# Mutating a minibinder against an Rrf2 family regulator

The binder covers a mostly helical surface, where leucine, methionine and valine side chains lie among polar and charged ones, on an Rrf2 family transcriptional regulator from Eubacteriales. The binder has 71 residues and presents two helices.

Target sequence: MKISLKAQYAIEVMVYLAHLSNGNPIQSKVIASKIGTTENYLEQIFFKLRKADLITSVRGTKGGYLIKQPLEEITVREILMGVDEKMALVPCVGEGSTCNCKLGDICTTKKLWQKMNQSVTRHTQQVTVSQLRDAYLKMLQERYGEVEYYL

Starting binder: MSAEEKLEEKKEKAIKEIDELFEDMDSLLNGDDDDDDDSGDKYYRIKSKLYSILNIAEEYEEAVEKFMKNN

Predicted complex (target, then binder):
């Protein structure tokens, strides 16, 4: 299953919005062109990111999408949660009091998922959109020079 | 070694690998530009490490699902 593709596109959407926006809405077609996917697929991701309060939409001919929060406050963790990326979650995520084990070893199963979830959560909380956007900008400056691509 | 113990070893190995990938990624994110000989590829290296972290977690999820199906 390619859960990571949706997550990858969501991260890229946020980085491209952070890079291109400069306070102005960015149309979905511009983002779709940058990523190399369809507007329809991106609209699904935009819908989830908007529901998660990470982006907002602006209507009209000059409309599009904007990042809603400061770039330094948006983590990769929040993006993953926003698009319902459920890293290492077990469907029967039980508290000890409701352990109805058809399989018998629910506590062992919970241990198998929890530690992985904690590791991924801890690490993805430490990476922000601001950091990724800065790295992206540095890459562009190194490949193409400063003026043509940014301005 | 029991199936549970084998899966526990796979978990610990995966978490160690994720921790190492994150340390490398964090160094690239927070490193000075004057230390970077291949700064043109820095963003792609950061993305590659981030996606590897997510892929390792997903591979572990698949191993747990297989374990639960067989046990």

All structures and outcomes here come from computation, not from laboratory measurement. Each round mutates the incumbent, the best design so far, and is judged against it.

Round 1. What is the predicted binding verdict on A57S? Result: Strongly unfavorable, so A57 stays. This helix 2 alanine rests against target M116, whereas the serine variant cannot be placed reliably on the target. A polar hydroxyl is probably costly in such a nonpolar spot.

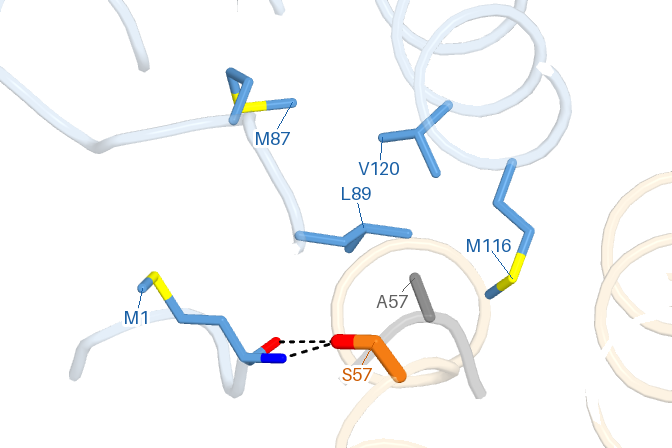
A57S near target M87, M116 and V120, with the old side chain gray, the new one orange and target residues blue. The close-ups each come from a single predicted structure, whose polar contacts are dashed; a bond that most other predictions lack is treated as absent in the text.

Round 2. L29F would impair predicted recognition of the target: true? Result: Not true; modelled recognition improves, and F29 is carried forward. On helix 1, leucine meets target V127 and Q131. Phenylalanine keeps both and reaches target L132, suggesting that the larger ring covers more hydrophobic surface.

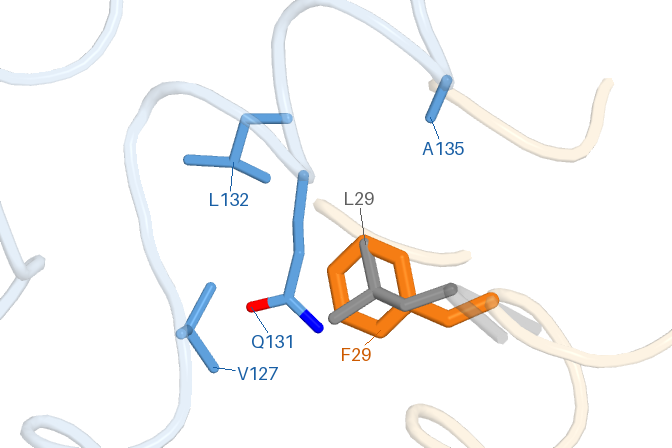
L29F beside target V127, Q131 and L132.

Round 3. Is Y60F, as a colleague thinks, predicted to bind more poorly than the incumbent? Result: Yes, and Y60 stays. Either ring on helix 2 lies against target L112 and M116, but only tyrosine hydrogen-bonds to the L112 backbone. Losing that hydroxyl likely explains the setback, though other contacts with L112 also rearrange.

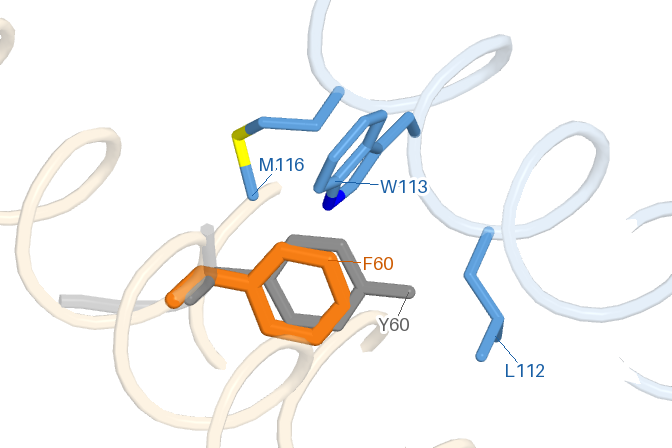
Y60F with target L112, W113 and M116.

Round 4. True or false: E58S would favor predicted binding. Result: False; computed binding is essentially unaffected, and E58 stays. Serine removes a helix 2 negative charge near target E85 and only grazes target M1. Any relief from repulsion brings no net benefit; elsewhere, binder F29 gains target A135 while binder D19 loses its salt bridge to target R122.

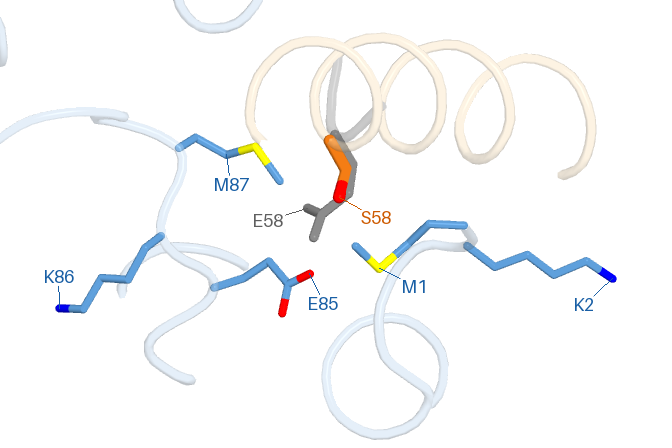
E58S near target M1, E85 and M87.

Round 5. Does D19E with F29L sacrifice predicted binding strength? Result: Yes, modelled strength drops, and neither is kept. On helix 1, D19 pairs with target R122 and hydrogen-bonds to target H123, while the longer glutamate merely brushes H123. L29 gives up target L132, undoing round 2, and binder D41 loses its salt bridge to target R143. The cost of D19E alone is unknown.

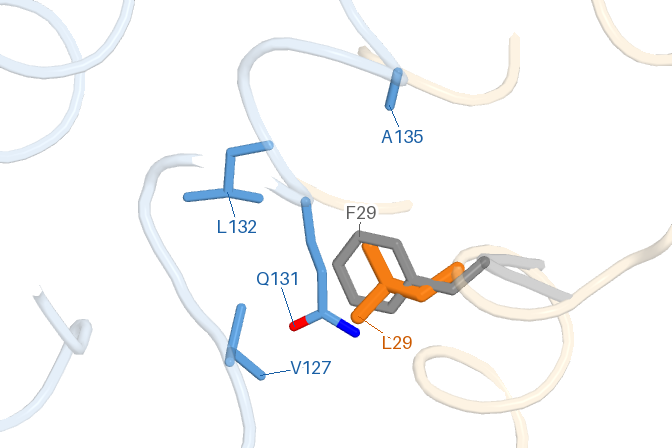
F29L beside target V127, Q131 and L132.

Round 6. Is E61F a gain or a loss for predicted binding? Result: Seemingly a gain, and F61 joins the incumbent. The helix 2 glutamate lies against target M87 and W113; phenylalanine extends this to target M116 and N117. An aromatic ring plausibly suits these largely nonpolar surroundings better than a charge.

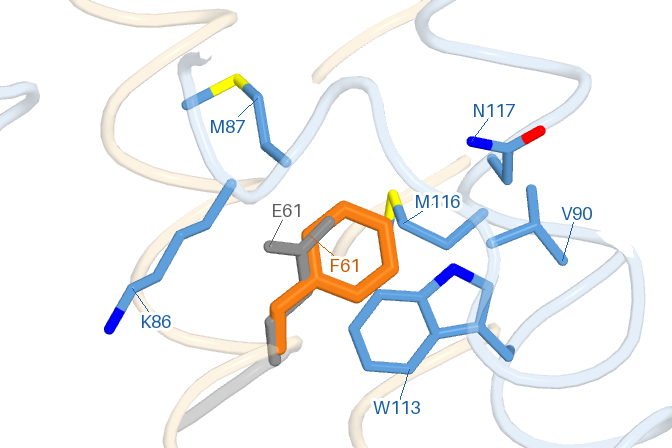
E61F among target M87, W113, M116 and N117.

Round 7. What is the verdict on I18L? Result: Unfavorable, with much weaker predicted binding, so I18 stays. Both isomers touch target M116 from helix 1, but binder L7 loses target L112 and binder K11 loses a hydrogen bond to the target K111 backbone. Different branching may reseat the helix, though the contacts do not explain so large a drop.

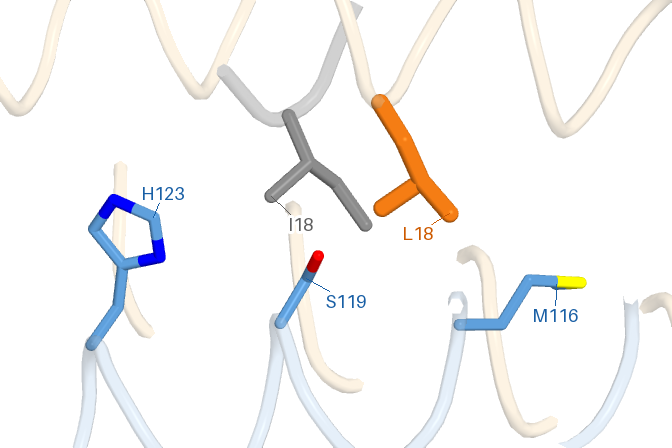
I18L near target M116, S119 and H123.

Round 8. I18L with Y60F would impair predicted recognition: true? Result: True, severely, and both are discarded. The binder shifts, with L18 moving from target M116 to L112 while binder F22 and M25 settle against M116. F60 adds target W113 but lacks the backbone hydrogen bond. Each mutation has scored poorly alone, and combining them rescues nothing.

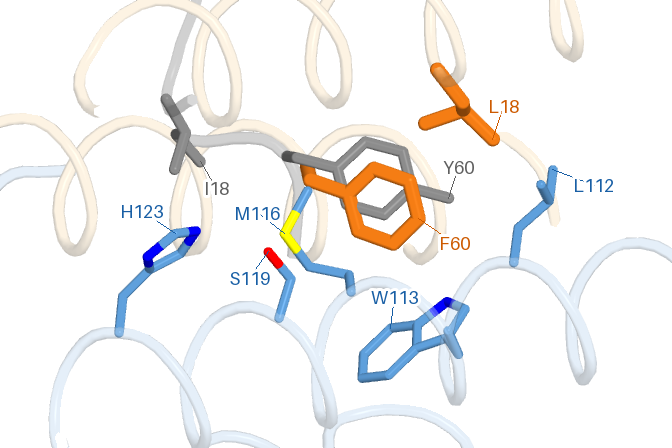
I18L and Y60F with target L112, W113, M116 and H123.

Round 9. A colleague expects L50M with F61I to bind more poorly than the incumbent. Does the prediction agree? Result: Yes, by a wide margin, so neither is kept. On helix 2, L50 meets target V76 and F61 covers the patch around target W113. The variant has no dependable bound arrangement. Both replacements are hydrophobic, so shape may matter, but neither can be blamed individually.

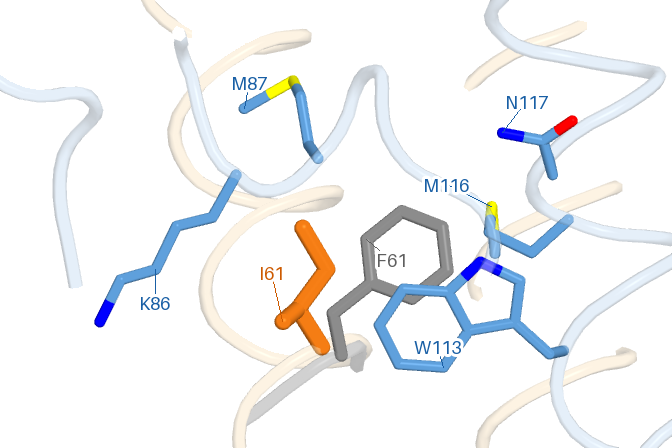
F61I laid onto the earlier design's pose, near target M87, W113 and M116.

Round 10. True or false: I15L with Y44E would favor predicted binding. Result: True, and both enter the incumbent. On helix 1, L15 touches target K115 and M116 just as isoleucine does. Position 44, on helix 2, makes no lasting contact in either form, and binder L7 and K11 lose contacts. These changes neither explain the gain nor show which mutation supplies it.

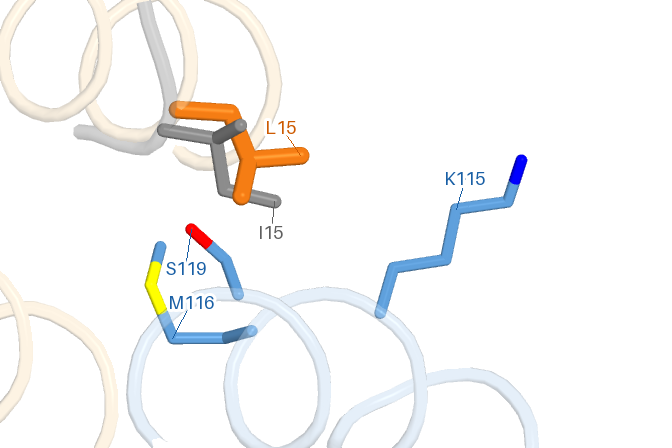
I15L beside target K115, M116 and S119.

Round 11. Does F67Y sacrifice predicted binding strength? Result: No, computed strength is preserved, but without a gain F67 stays. Either ring, near the end of helix 2, leans on target L112. The added hydroxyl appears to find no partner.

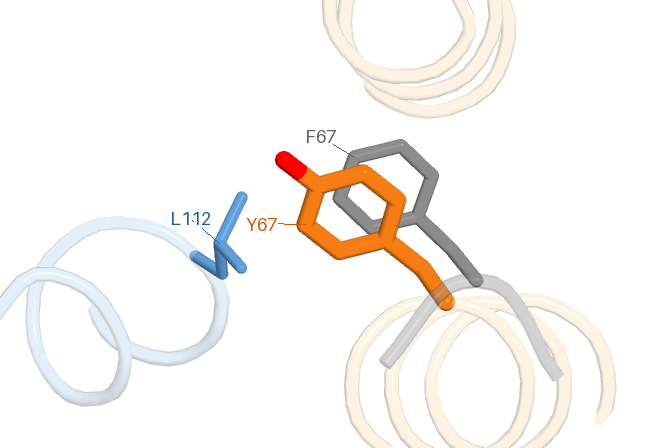
F67Y beside target L112.

Round 12. Would you call K47L a predicted gain or loss? Result: Seemingly a wash, and K47 stays. This helix 2 lysine forms a salt bridge with target E12, whereas leucine only skims target I11 and L132. A new salt bridge between binder E44 and target R143 may compensate.

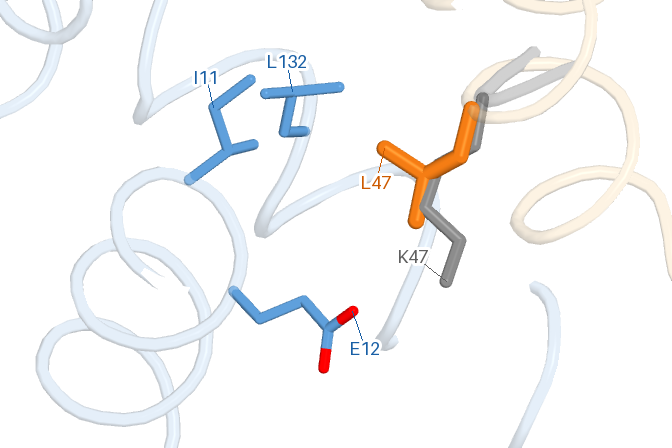
K47L near target I11, E12 and L132.

Round 13. What is the verdict on S48I with E58S? Result: Indifferent, with no real change in predicted binding, so neither is kept. Position 48 on helix 2 has no consistent target contact either way. Position 58 trades packing against target M1 for a hydrogen bond to its backbone, apparently an even exchange.

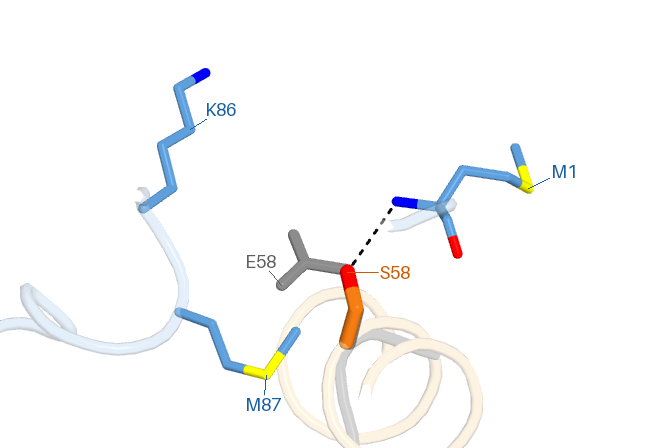
E58S with target M1, K86 and M87.

Round 14. E4L would impair predicted recognition: true? Result: Not true; modelled recognition holds steady, and E4 stays. Near the start of helix 1, glutamate has no regular target partner. Leucine lightly touches target L112, which binder L7 also regains, but these contacts seem too peripheral to matter.

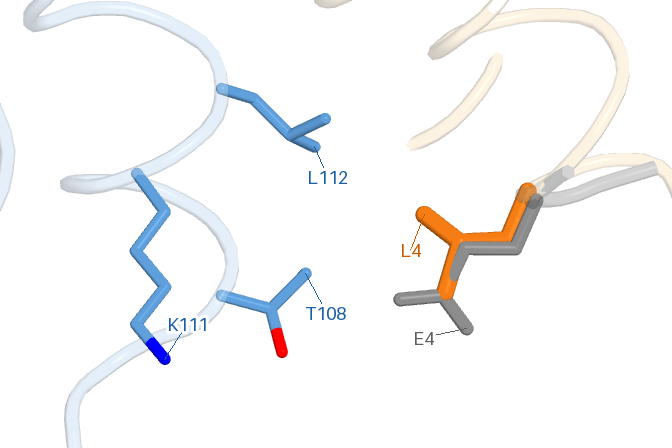
E4L near target T108, K111 and L112.

Round 15. Is E58S alone, as a colleague suspects, predicted to bind more poorly than the present incumbent? Result: No, computed binding is comparable, and E58 stays. Both side chains rest against target M1. As in rounds 4 and 13, there is little to choose between them.

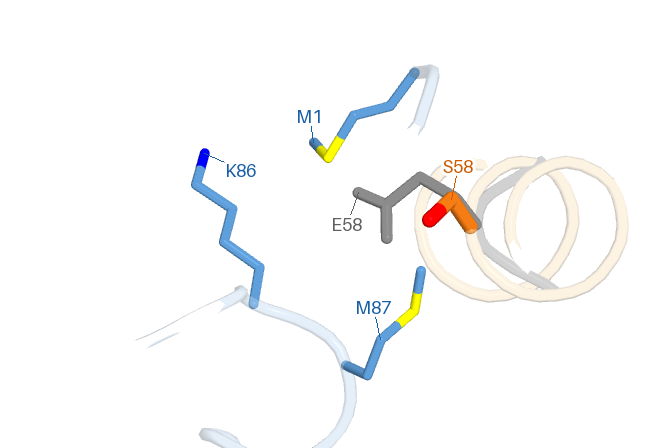
E58S beside target M1, K86 and M87.

Round 16. True or false: I18Y would favor predicted binding. Result: False; it heavily disfavors modelled binding, and I18 stays. Isoleucine now sits against target M116 and H123, while the tyrosine variant yields no trustworthy placement. Together with I18L, this suggests a site sensitive to both size and branching.

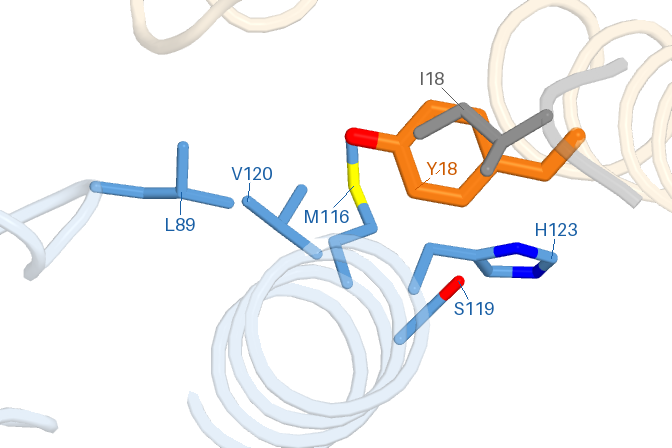
I18Y among target M116, S119, V120 and H123.

Round 17. Does Y60M with V64I sacrifice predicted binding strength? Result: Yes, expected strength falls, and neither is kept. M60 retains target M116 but loses the hydrogen bond to the target L112 backbone. I64, on helix 2, meets target L112 and W113 as valine does. Binder I18 and A57 lose target M116, and binder F67 loses L112, although binder L7 and K11 gain contacts. The missing hydrogen bond echoes round 3, but V64I may contribute too.

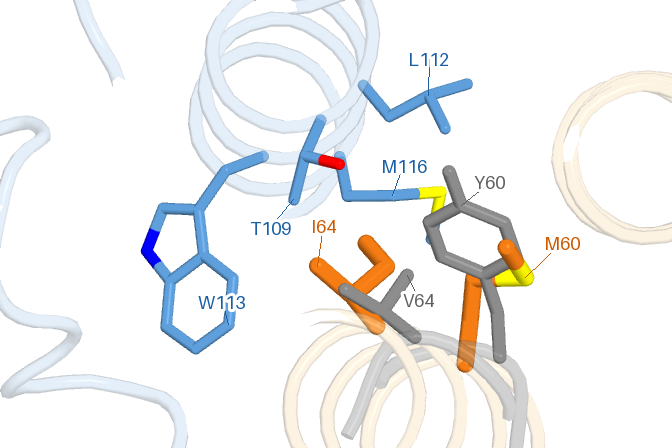
Y60M and V64I with target T109, L112, W113 and M116.

The best design carries I15L, L29F, Y44E and E61F. Its interface is confidently modelled, and it is predicted to bind far better than the start.

Final binder: MSAEEKLEEKKEKALKEIDELFEDMDSLFNGDDDDDDDSGDKYERIKSKLYSILNIAEEYFEAVEKFMKNN

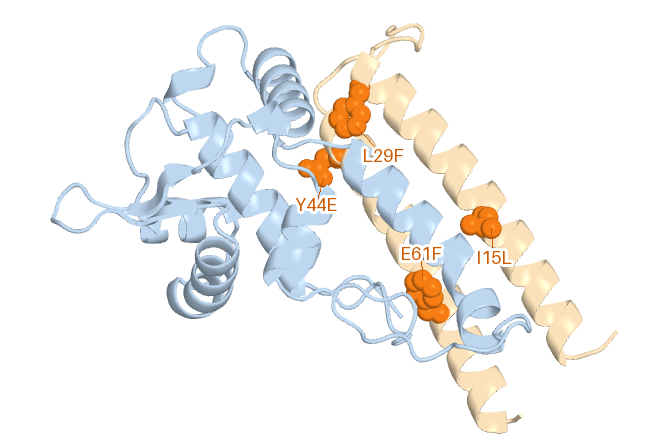
The final complex, with the target pale blue, the binder pale orange and side chains that differ from the start as orange spheres.

The predictions favor closely fitted nonpolar side chains around target L112, W113 and M116. On the binder, that means isoleucine at 18, a small alanine at 57, phenylalanine at 61, and tyrosine at 60 to hydrogen-bond with the target backbone. They also favor phenylalanine at 29, reaching target L132, and L15 with E44 as a pair. Binder F22, Y43, Y51 and L54 supply further packing, though no alternatives are tested.

Binder positions 4, 47, 48, 58 and 67 tolerate the mutations tried without predicted benefit. The predictions argue against leucine or tyrosine at 18, serine at 57, removing the hydroxyl at 60, and the combinations D19E with F29L, L50M with F61I, and Y60M with V64I.